The target is the copper chaperone CopZ from Thermoflavifilum.

Target sequence: MQVKMFEVKGMHCEGCVQNVRKALQALPGVIDVQVSLTPPQAIISMEDDLAFSRLQEAVSQSGHYTLSEIKEQTEAKPVEKPSFFKKWFTHKKSCCQ

Starting nanobody, numbered sequentially along the chain: QVQLQESGGGLVQAGGSLRLSCAASGNFRILINMGWYRQAPGKERELVASIRVFGSTYYADSVKGRFTISRDNAKNTVYLQMNSLKPEDTAVYYCAANDNFRPPPPATREEEYDYWGQGTQVTVSS

Predicted complex (target, then binder):
């Protein structure tokens, strides 16, 4: 069993989070998936032989999502407010696209 | 449901060492945070140390440099190596964990932990 952390580009609302979680959870060899929107990340536990390409393929089939493996930061950093464009977010009712 | 079982407590002389273990069972969800709390008689339960699934650690000031937390994710087990023990370290030590993505700090507050062990007694004699 291995556990890995990913940035998930393309998630903008809770509907996106559910789509990503469901797509990854359905993939054979995935044991558990936890997804957050803020920050847009996923933690996946899986069988040792499950390739990254399978994970990316799964989320790509559920929407325009891109996974990048990341390491959790262990060093203290200055607190920085999330940079995002809320006005575009609030003018569009569509999410996950 | 997650069940947490502590072991490794006991009686030790001041300056000695103990290693606590806590094994999680009954859950296949990722335990994002695992940690150790302690409660001395008549005192509130306090954080000793915590560790995130990817290895980030947090220590109470009172144990920094003496205690080391570690985890084995494949076994869902967390350890507390306690060195240079003092009589004031005497307490019941509780393992705690959560299995949800939690927003950032402070991940040290007791209410952030959903699962708790029954506790193991550590007694440090002078």
């Amino acid at each position: 069993m291995q556990v890995k952390m990913f940035e998930v580009k393309g998630m903008h609302c809770e509907g996106c989070v559910q789509n990503v979680r469901k797509a990854l959870q359905a993939l054979p060899g995935v044991i558990d998936v936890q997804v957050s929107l803020t920050p847009p990340q996923a933690i996946i536990s899986m069988e040792d032989d499950l390739a990254f390409s399978r994970l990316q393929e799964a989320v790509s089939q559920s929407g325009h999502y891109t996974l990048s493996e990341i390491k959790e930061q262990t060093e203290a950093k200055p607190v920085e407010k999330p940079s995002f464009f809320k006005k575009w977010f609030t003018h569009k009712k569509s999410c996950c696209q | 449901q997650v069940q947490l079982q502590e072991s490794g407590g006991g009686l030790v002389q001041a300056g000695g060492s103990l290693r606590l273990s806590c094994a999680a069972s009954g859950n296949f969800r990722i335990l994002i945070n695992m940690g150790w709390y302690r409660q001395a008689p008549g005192k509130e339960r306090e954080l000793v140390a915590s560790i995130r699934v990817f290895g980030s650690t947090y220590y109470a000031d009172s144990v920094k440099g003496r205690f080391t937390i570690s985890r084995d994710n494949a076994k869902n087990t967390v350890y507390l190596q306690m060195n240079s023990l003092k009589p004031e370290d005497t307490a019941v030590y509780y393992c705690a964990a959560n299995d949800n993505f939690r927003p950032p700090p402070p991940a040290t507050r007791e209410e952030e932990y959903d699962y708790w062990g029954q506790g193991t007694q550590v007694t440090v004699s002078s």

All structures and outcomes here are model predictions rather than experimental measurements.

Trial 1 is R52N, in CDR2. The predicted verdict is an impaired binder. In the baseline, initially the starting design, Arg52 forms a salt bridge with target Glu72. Asparagine is shorter and neutral, and the variant cannot be docked reliably, which suggests that the charge pairing helps position the binder.

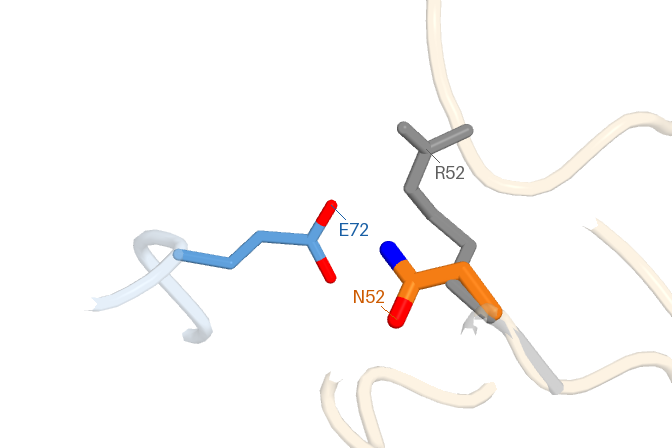
R52N overlaid on the baseline pose near Glu72, with the old side chain gray, the new one orange and target residues blue. These views use one predicted model apiece and draw its polar contacts as dashes; the text follows the consensus of the predictions, so the two can differ.

In trial 2, the model says R29H leaves binding about the same. This CDR1 position trades a salt bridge with target Asp32 for a hydrogen bond to it and packing on Gln34. Elsewhere, binder Val53 and Pro104 gain contacts, while binder Ile32 loses one. These exchanges may offset the missing salt bridge.

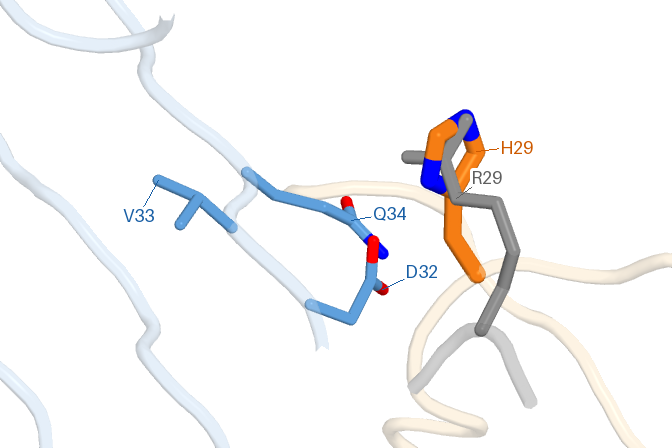
R29H beside target Asp32, Val33 and Gln34.

For trial 3, the modeled complex suggests that R29T loosens binding. The salt bridge partner of target Asp32 is again removed, but this time no dependable pose emerges. Threonine may be too short to offer the substitute contacts that histidine makes.

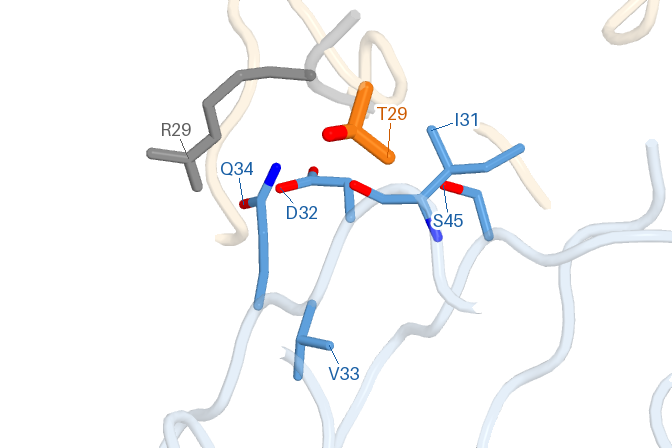
R29T overlaid on the baseline pose near target Asp32 and Gln34.

In trial 4, S56R appears to have little effect on predicted binding. Ser56 in CDR2 hydrogen-bonds to target Glu72, whereas arginine only grazes it, despite their opposite charges. Binder Ile32 and Phe101 also lose interactions with target Gln34. The serine's hydrogen bond seems dispensable.

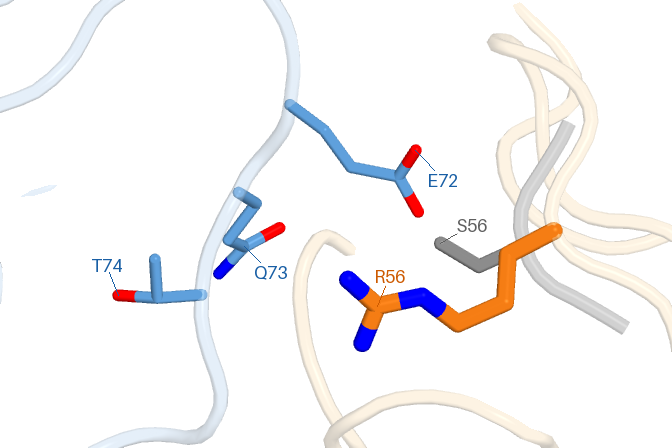
S56R beside target Glu72, Gln73 and Thr74.

After I30V/D99Y/P105N in trial 5, the predicted affinity is higher. In CDR1, Ile30 packs on target Asp32, Ile43, Ile44 and Ser45 and makes backbone hydrogen bonds to Asp32 and Gln34. The smaller valine keeps the bond to Gln34 and packs on target Val3 instead. In CDR3, Asp99's backbone bond to target Gln34 gives way to a faint tyrosine contact, and position 105 has no lasting contact before or after. Binder Phe101 gains target Pro39 but loses its backbone bond to Gln34. The contacts do not readily explain the gain, and no single mutation can be credited. All three enter the baseline.

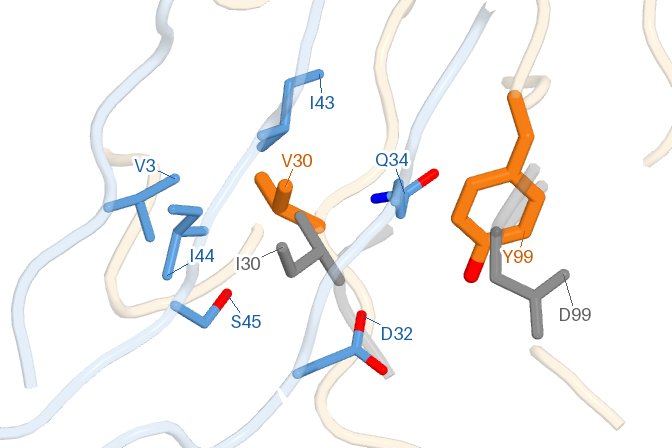
I30V and D99Y with target Val3, Asp32, Gln34 and Ile43.

Trial 6 introduces F54T/F101Y/P103G, which is predicted to reduce binding sharply. In the baseline, Phe54 in CDR2 rests on target Met5 and Glu72, while Phe101 covers target Gln34, Val35, Ser36, Pro39, Gln41 and Ile43. Pro103 only brushes target Glu75. The variant has no reliable pose. Making both phenylalanine sites more polar is a plausible cause, though glycine could also slacken CDR3.

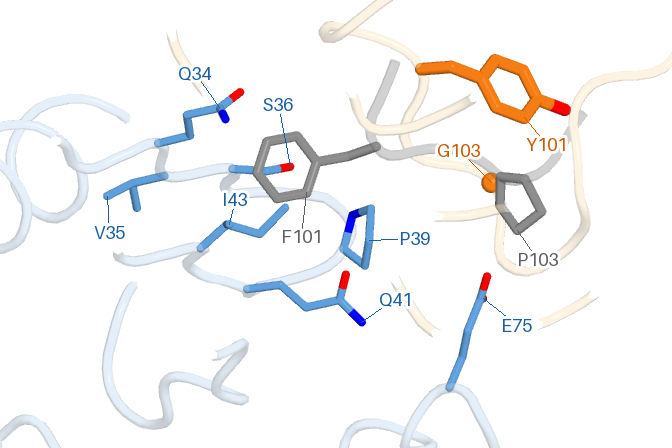
F101Y and P103G overlaid on the baseline pose near target Gln34, Ile43 and Glu75.

Trial 7 is R52Y/F101E/P103H. The predicted verdict is a severely impaired binder, with no settled placement on the target. In this baseline, Arg52 and Pro103 only skim target Glu75, so suspicion falls on Phe101: glutamate would put a charge where a nonpolar ring packs. The trial does not isolate that effect.

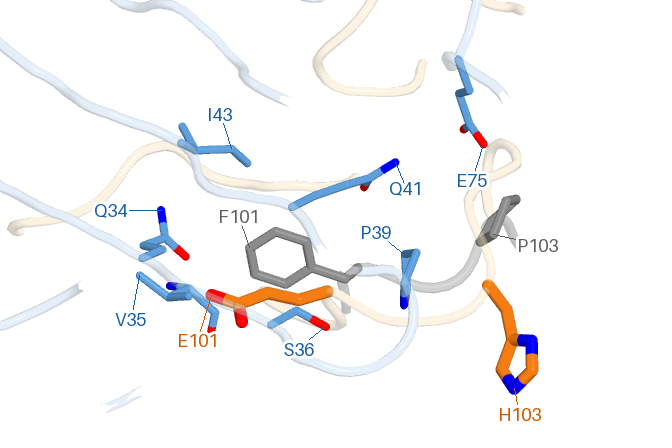
F101E and P103H overlaid on the baseline pose near target Gln34, Ile43 and Glu75.

In trial 8, the model says R29P/R102L/P103R greatly weakens the interface, and it cannot place the variant with confidence. Proline removes Arg29's salt bridge with target Asp32 and constrains the CDR1 backbone. Arg102 and Pro103 have only marginal contacts, with target Thr38 and Glu75 respectively, but replacing them could reshape CDR3. Either loop could be responsible.

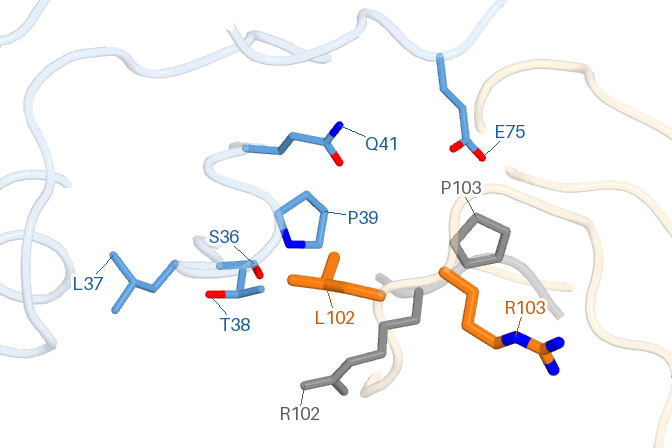
R102L and P103R overlaid on the baseline pose near target Thr38, Pro39 and Glu75.

For trial 9, modeling suggests that I32L/Y99V/P103T loosens binding considerably, again leaving the pose uncertain. Binder Ile32 packs on target Ile43 in the baseline, and leucine's different branching may fit less well. Tyr99 and Pro103 hardly meet the target. Pro103 is replaced in each of trials 6 to 9, so it may support the loop's shape, but other mutations always accompany the change.

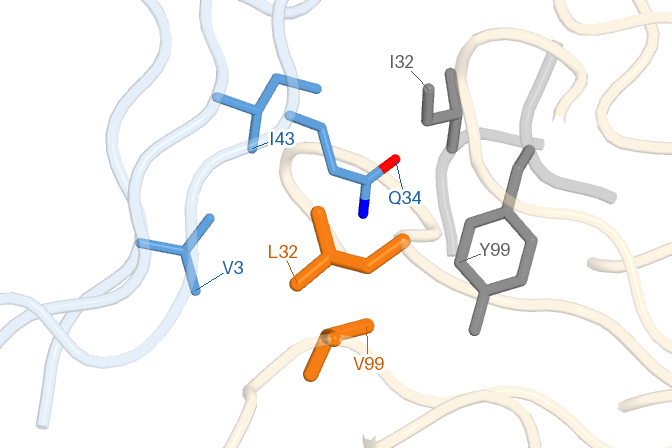
I32L and Y99V with target Val3, Gln34 and Ile43.

In trial 10, F28Y appears to improve predicted binding. This CDR1 ring moves from packing on target Ile31 to packing on target Asp32, the partner of binder Arg29. Tyrosine's more polar ring may suit that acidic neighbor, although no new hydrogen bond is seen. F28Y joins the baseline.

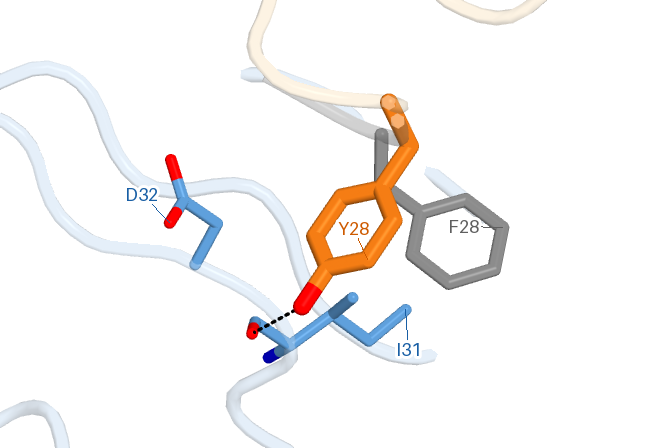
F28Y beside target Ile31 and Asp32.

After F101Y alone in trial 11, the predicted affinity is much lower. The pose shifts, and the ring packs on target Met5 and Ile43, giving up the rest of phenylalanine's broad patch. Binder Arg52 regains its salt bridge with target Glu72 and binder Val53 reaches target Val3, without making up the loss. The site seems to have little tolerance for an added hydroxyl, which could also account for trial 6.

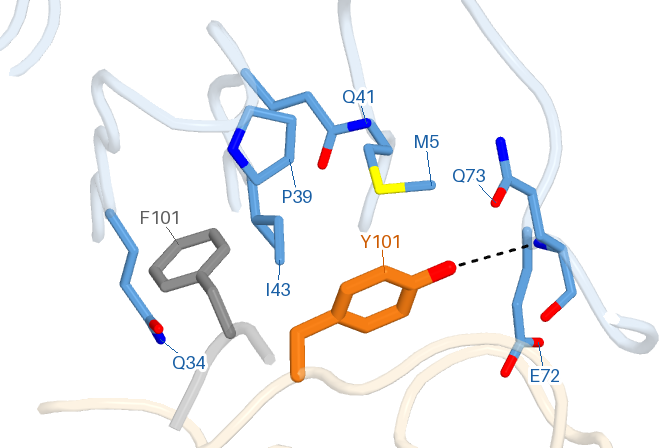
F101Y with target Met5, Gln34, Pro39, Gln41 and Ile43.

Trial 12 introduces F54L, which is predicted to improve binding greatly. Phe54 packs on target Lys4, Met5 and Glu72, and leucine keeps Met5 and Glu72 while dropping Lys4. A smaller, flexible side chain that remains hydrophobic may sit more comfortably against the methionine, though the contacts alone do not explain so large a gain. F54L is carried into the baseline.

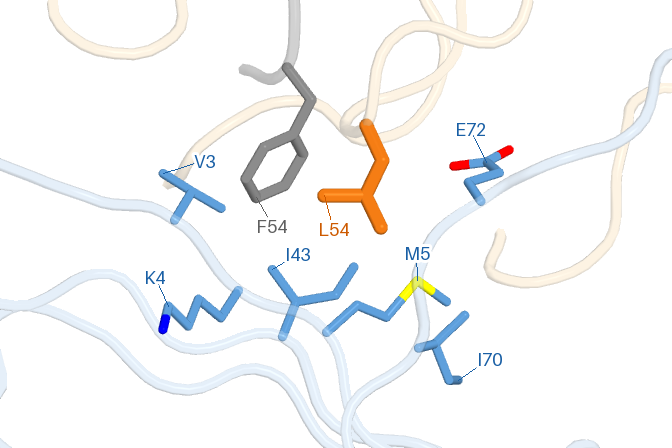
F54L with target Lys4, Met5 and Glu72.

Trial 13 is S56N. The predicted verdict is an essentially equivalent binder. Ser56 now packs on target Glu72, while asparagine packs on neighboring Gln73 and hydrogen-bonds to its backbone. The new bond brings no evident benefit, so serine stays.

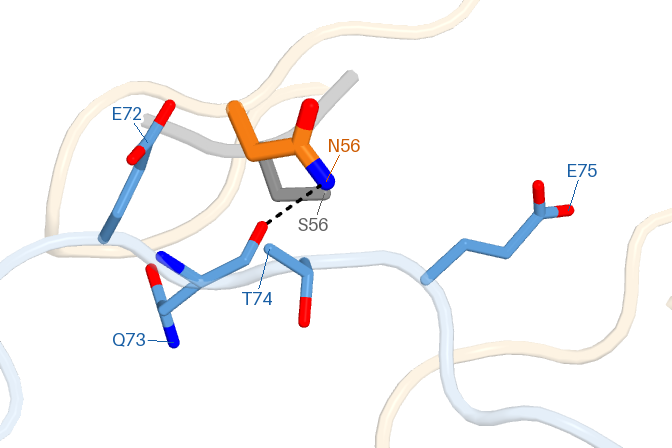
S56N beside target Glu72 and Gln73.

In trial 14, the model says F101P weakens the interface drastically. Phenylalanine spans the target strands from Gln34 to Ser36 and from Gln41 to Ile43, along with Pro39, but proline reaches only Ser36 and Pro39. The pose shifts, with binder Arg29 hydrogen-bonding to target Gln34 and binder Leu54 touching target Val3. Proline is nonpolar but probably too small and restrictive to stand in for the aromatic ring.

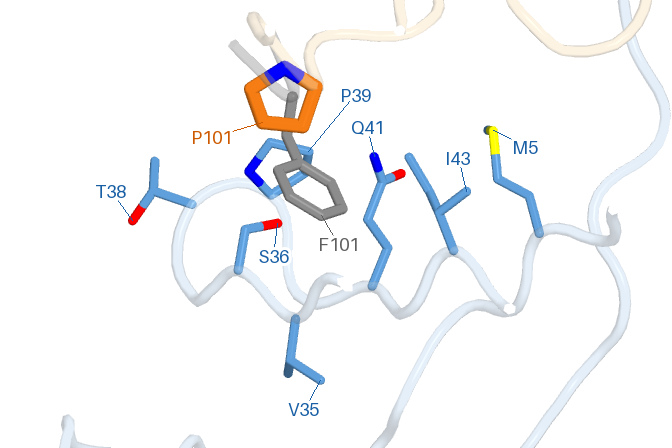
F101P with target Ser36, Pro39, Gln41 and Ile43.

For trial 15, the modeled complex suggests that S56A does not appreciably change binding. Alanine packs on target Gln73 in place of serine's contact with Glu72. With arginine and asparagine also tolerated, this position seems to contribute little, and the baseline keeps serine.

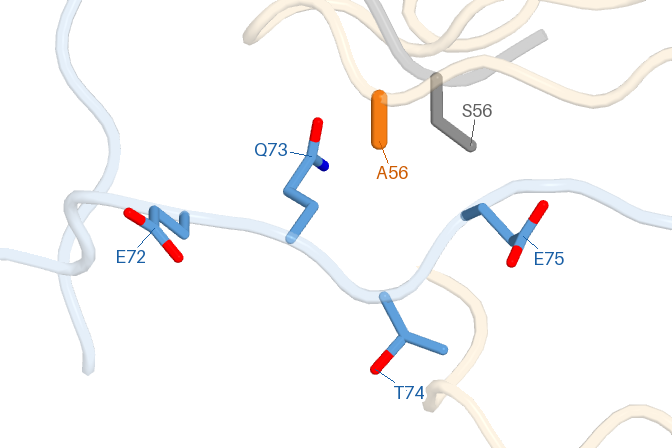
S56A beside target Glu72 and Gln73.

In trial 16, V30N appears to impair predicted binding heavily. Asparagine keeps valine's backbone hydrogen bond to target Gln34 and adds a hydrogen bond to target Ser45, while binder Leu54 gains target Val3 and Lys4. However, binder Arg29 loses its salt bridge with target Asp32, and binder Tyr99 loses its packing on Gln34. A polar side chain here may pull CDR1 out of an arrangement that both isoleucine and valine support.

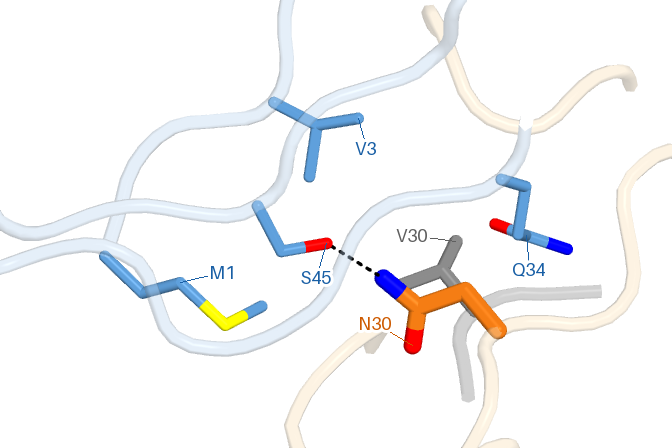
V30N with target Val3, Gln34 and Ser45.

The best design overall is the trial 12 variant, carrying F28Y/I30V/F54L/D99Y/P105N. It is predicted to bind far better than the start, with a confidently modeled interface.

Final sequence: QVQLQESGGGLVQAGGSLRLSCAASGNYRVLINMGWYRQAPGKERELVASIRVLGSTYYADSVKGRFTISRDNAKNTVYLQMNSLKPEDTAVYYCAANYNFRPPNPATREEEYDYWGQGTQVTVSS

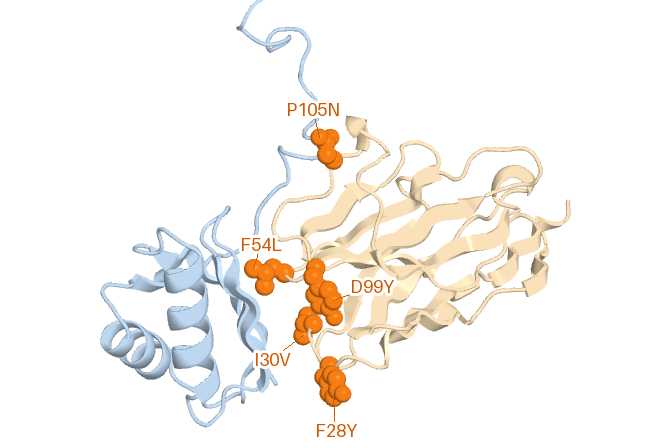
The final complex, with the target pale blue, the binder pale orange and side chains that differ from the start as orange spheres.

The predictions favor a binder that lays hydrophobic side chains across CopZ's strands and pairs with the acidic residues on either side. Binder position 101 wants phenylalanine, covering the patch around target Gln34, Pro39 and Ile43. Position 54 does best with leucine against target Met5 and Glu72. Position 30 suits an aliphatic residue such as valine, with its backbone bonded to target Gln34, and Ile32 is worth keeping against target Ile43. Arg29 and Arg52 pair with target Asp32 and Glu72 respectively, although histidine serves about as well at 29. Tyrosine is preferred over phenylalanine at 28, and position 56 is permissive.

The predictions disfavor tyrosine or proline at 101, asparagine at 30, and short neutral residues in place of Arg29 or Arg52. Replacing Pro103 calls for caution, though it is never tested alone. An added hydrogen bond is not enough to raise predicted affinity, and it can come at the cost of existing packing and salt bridges.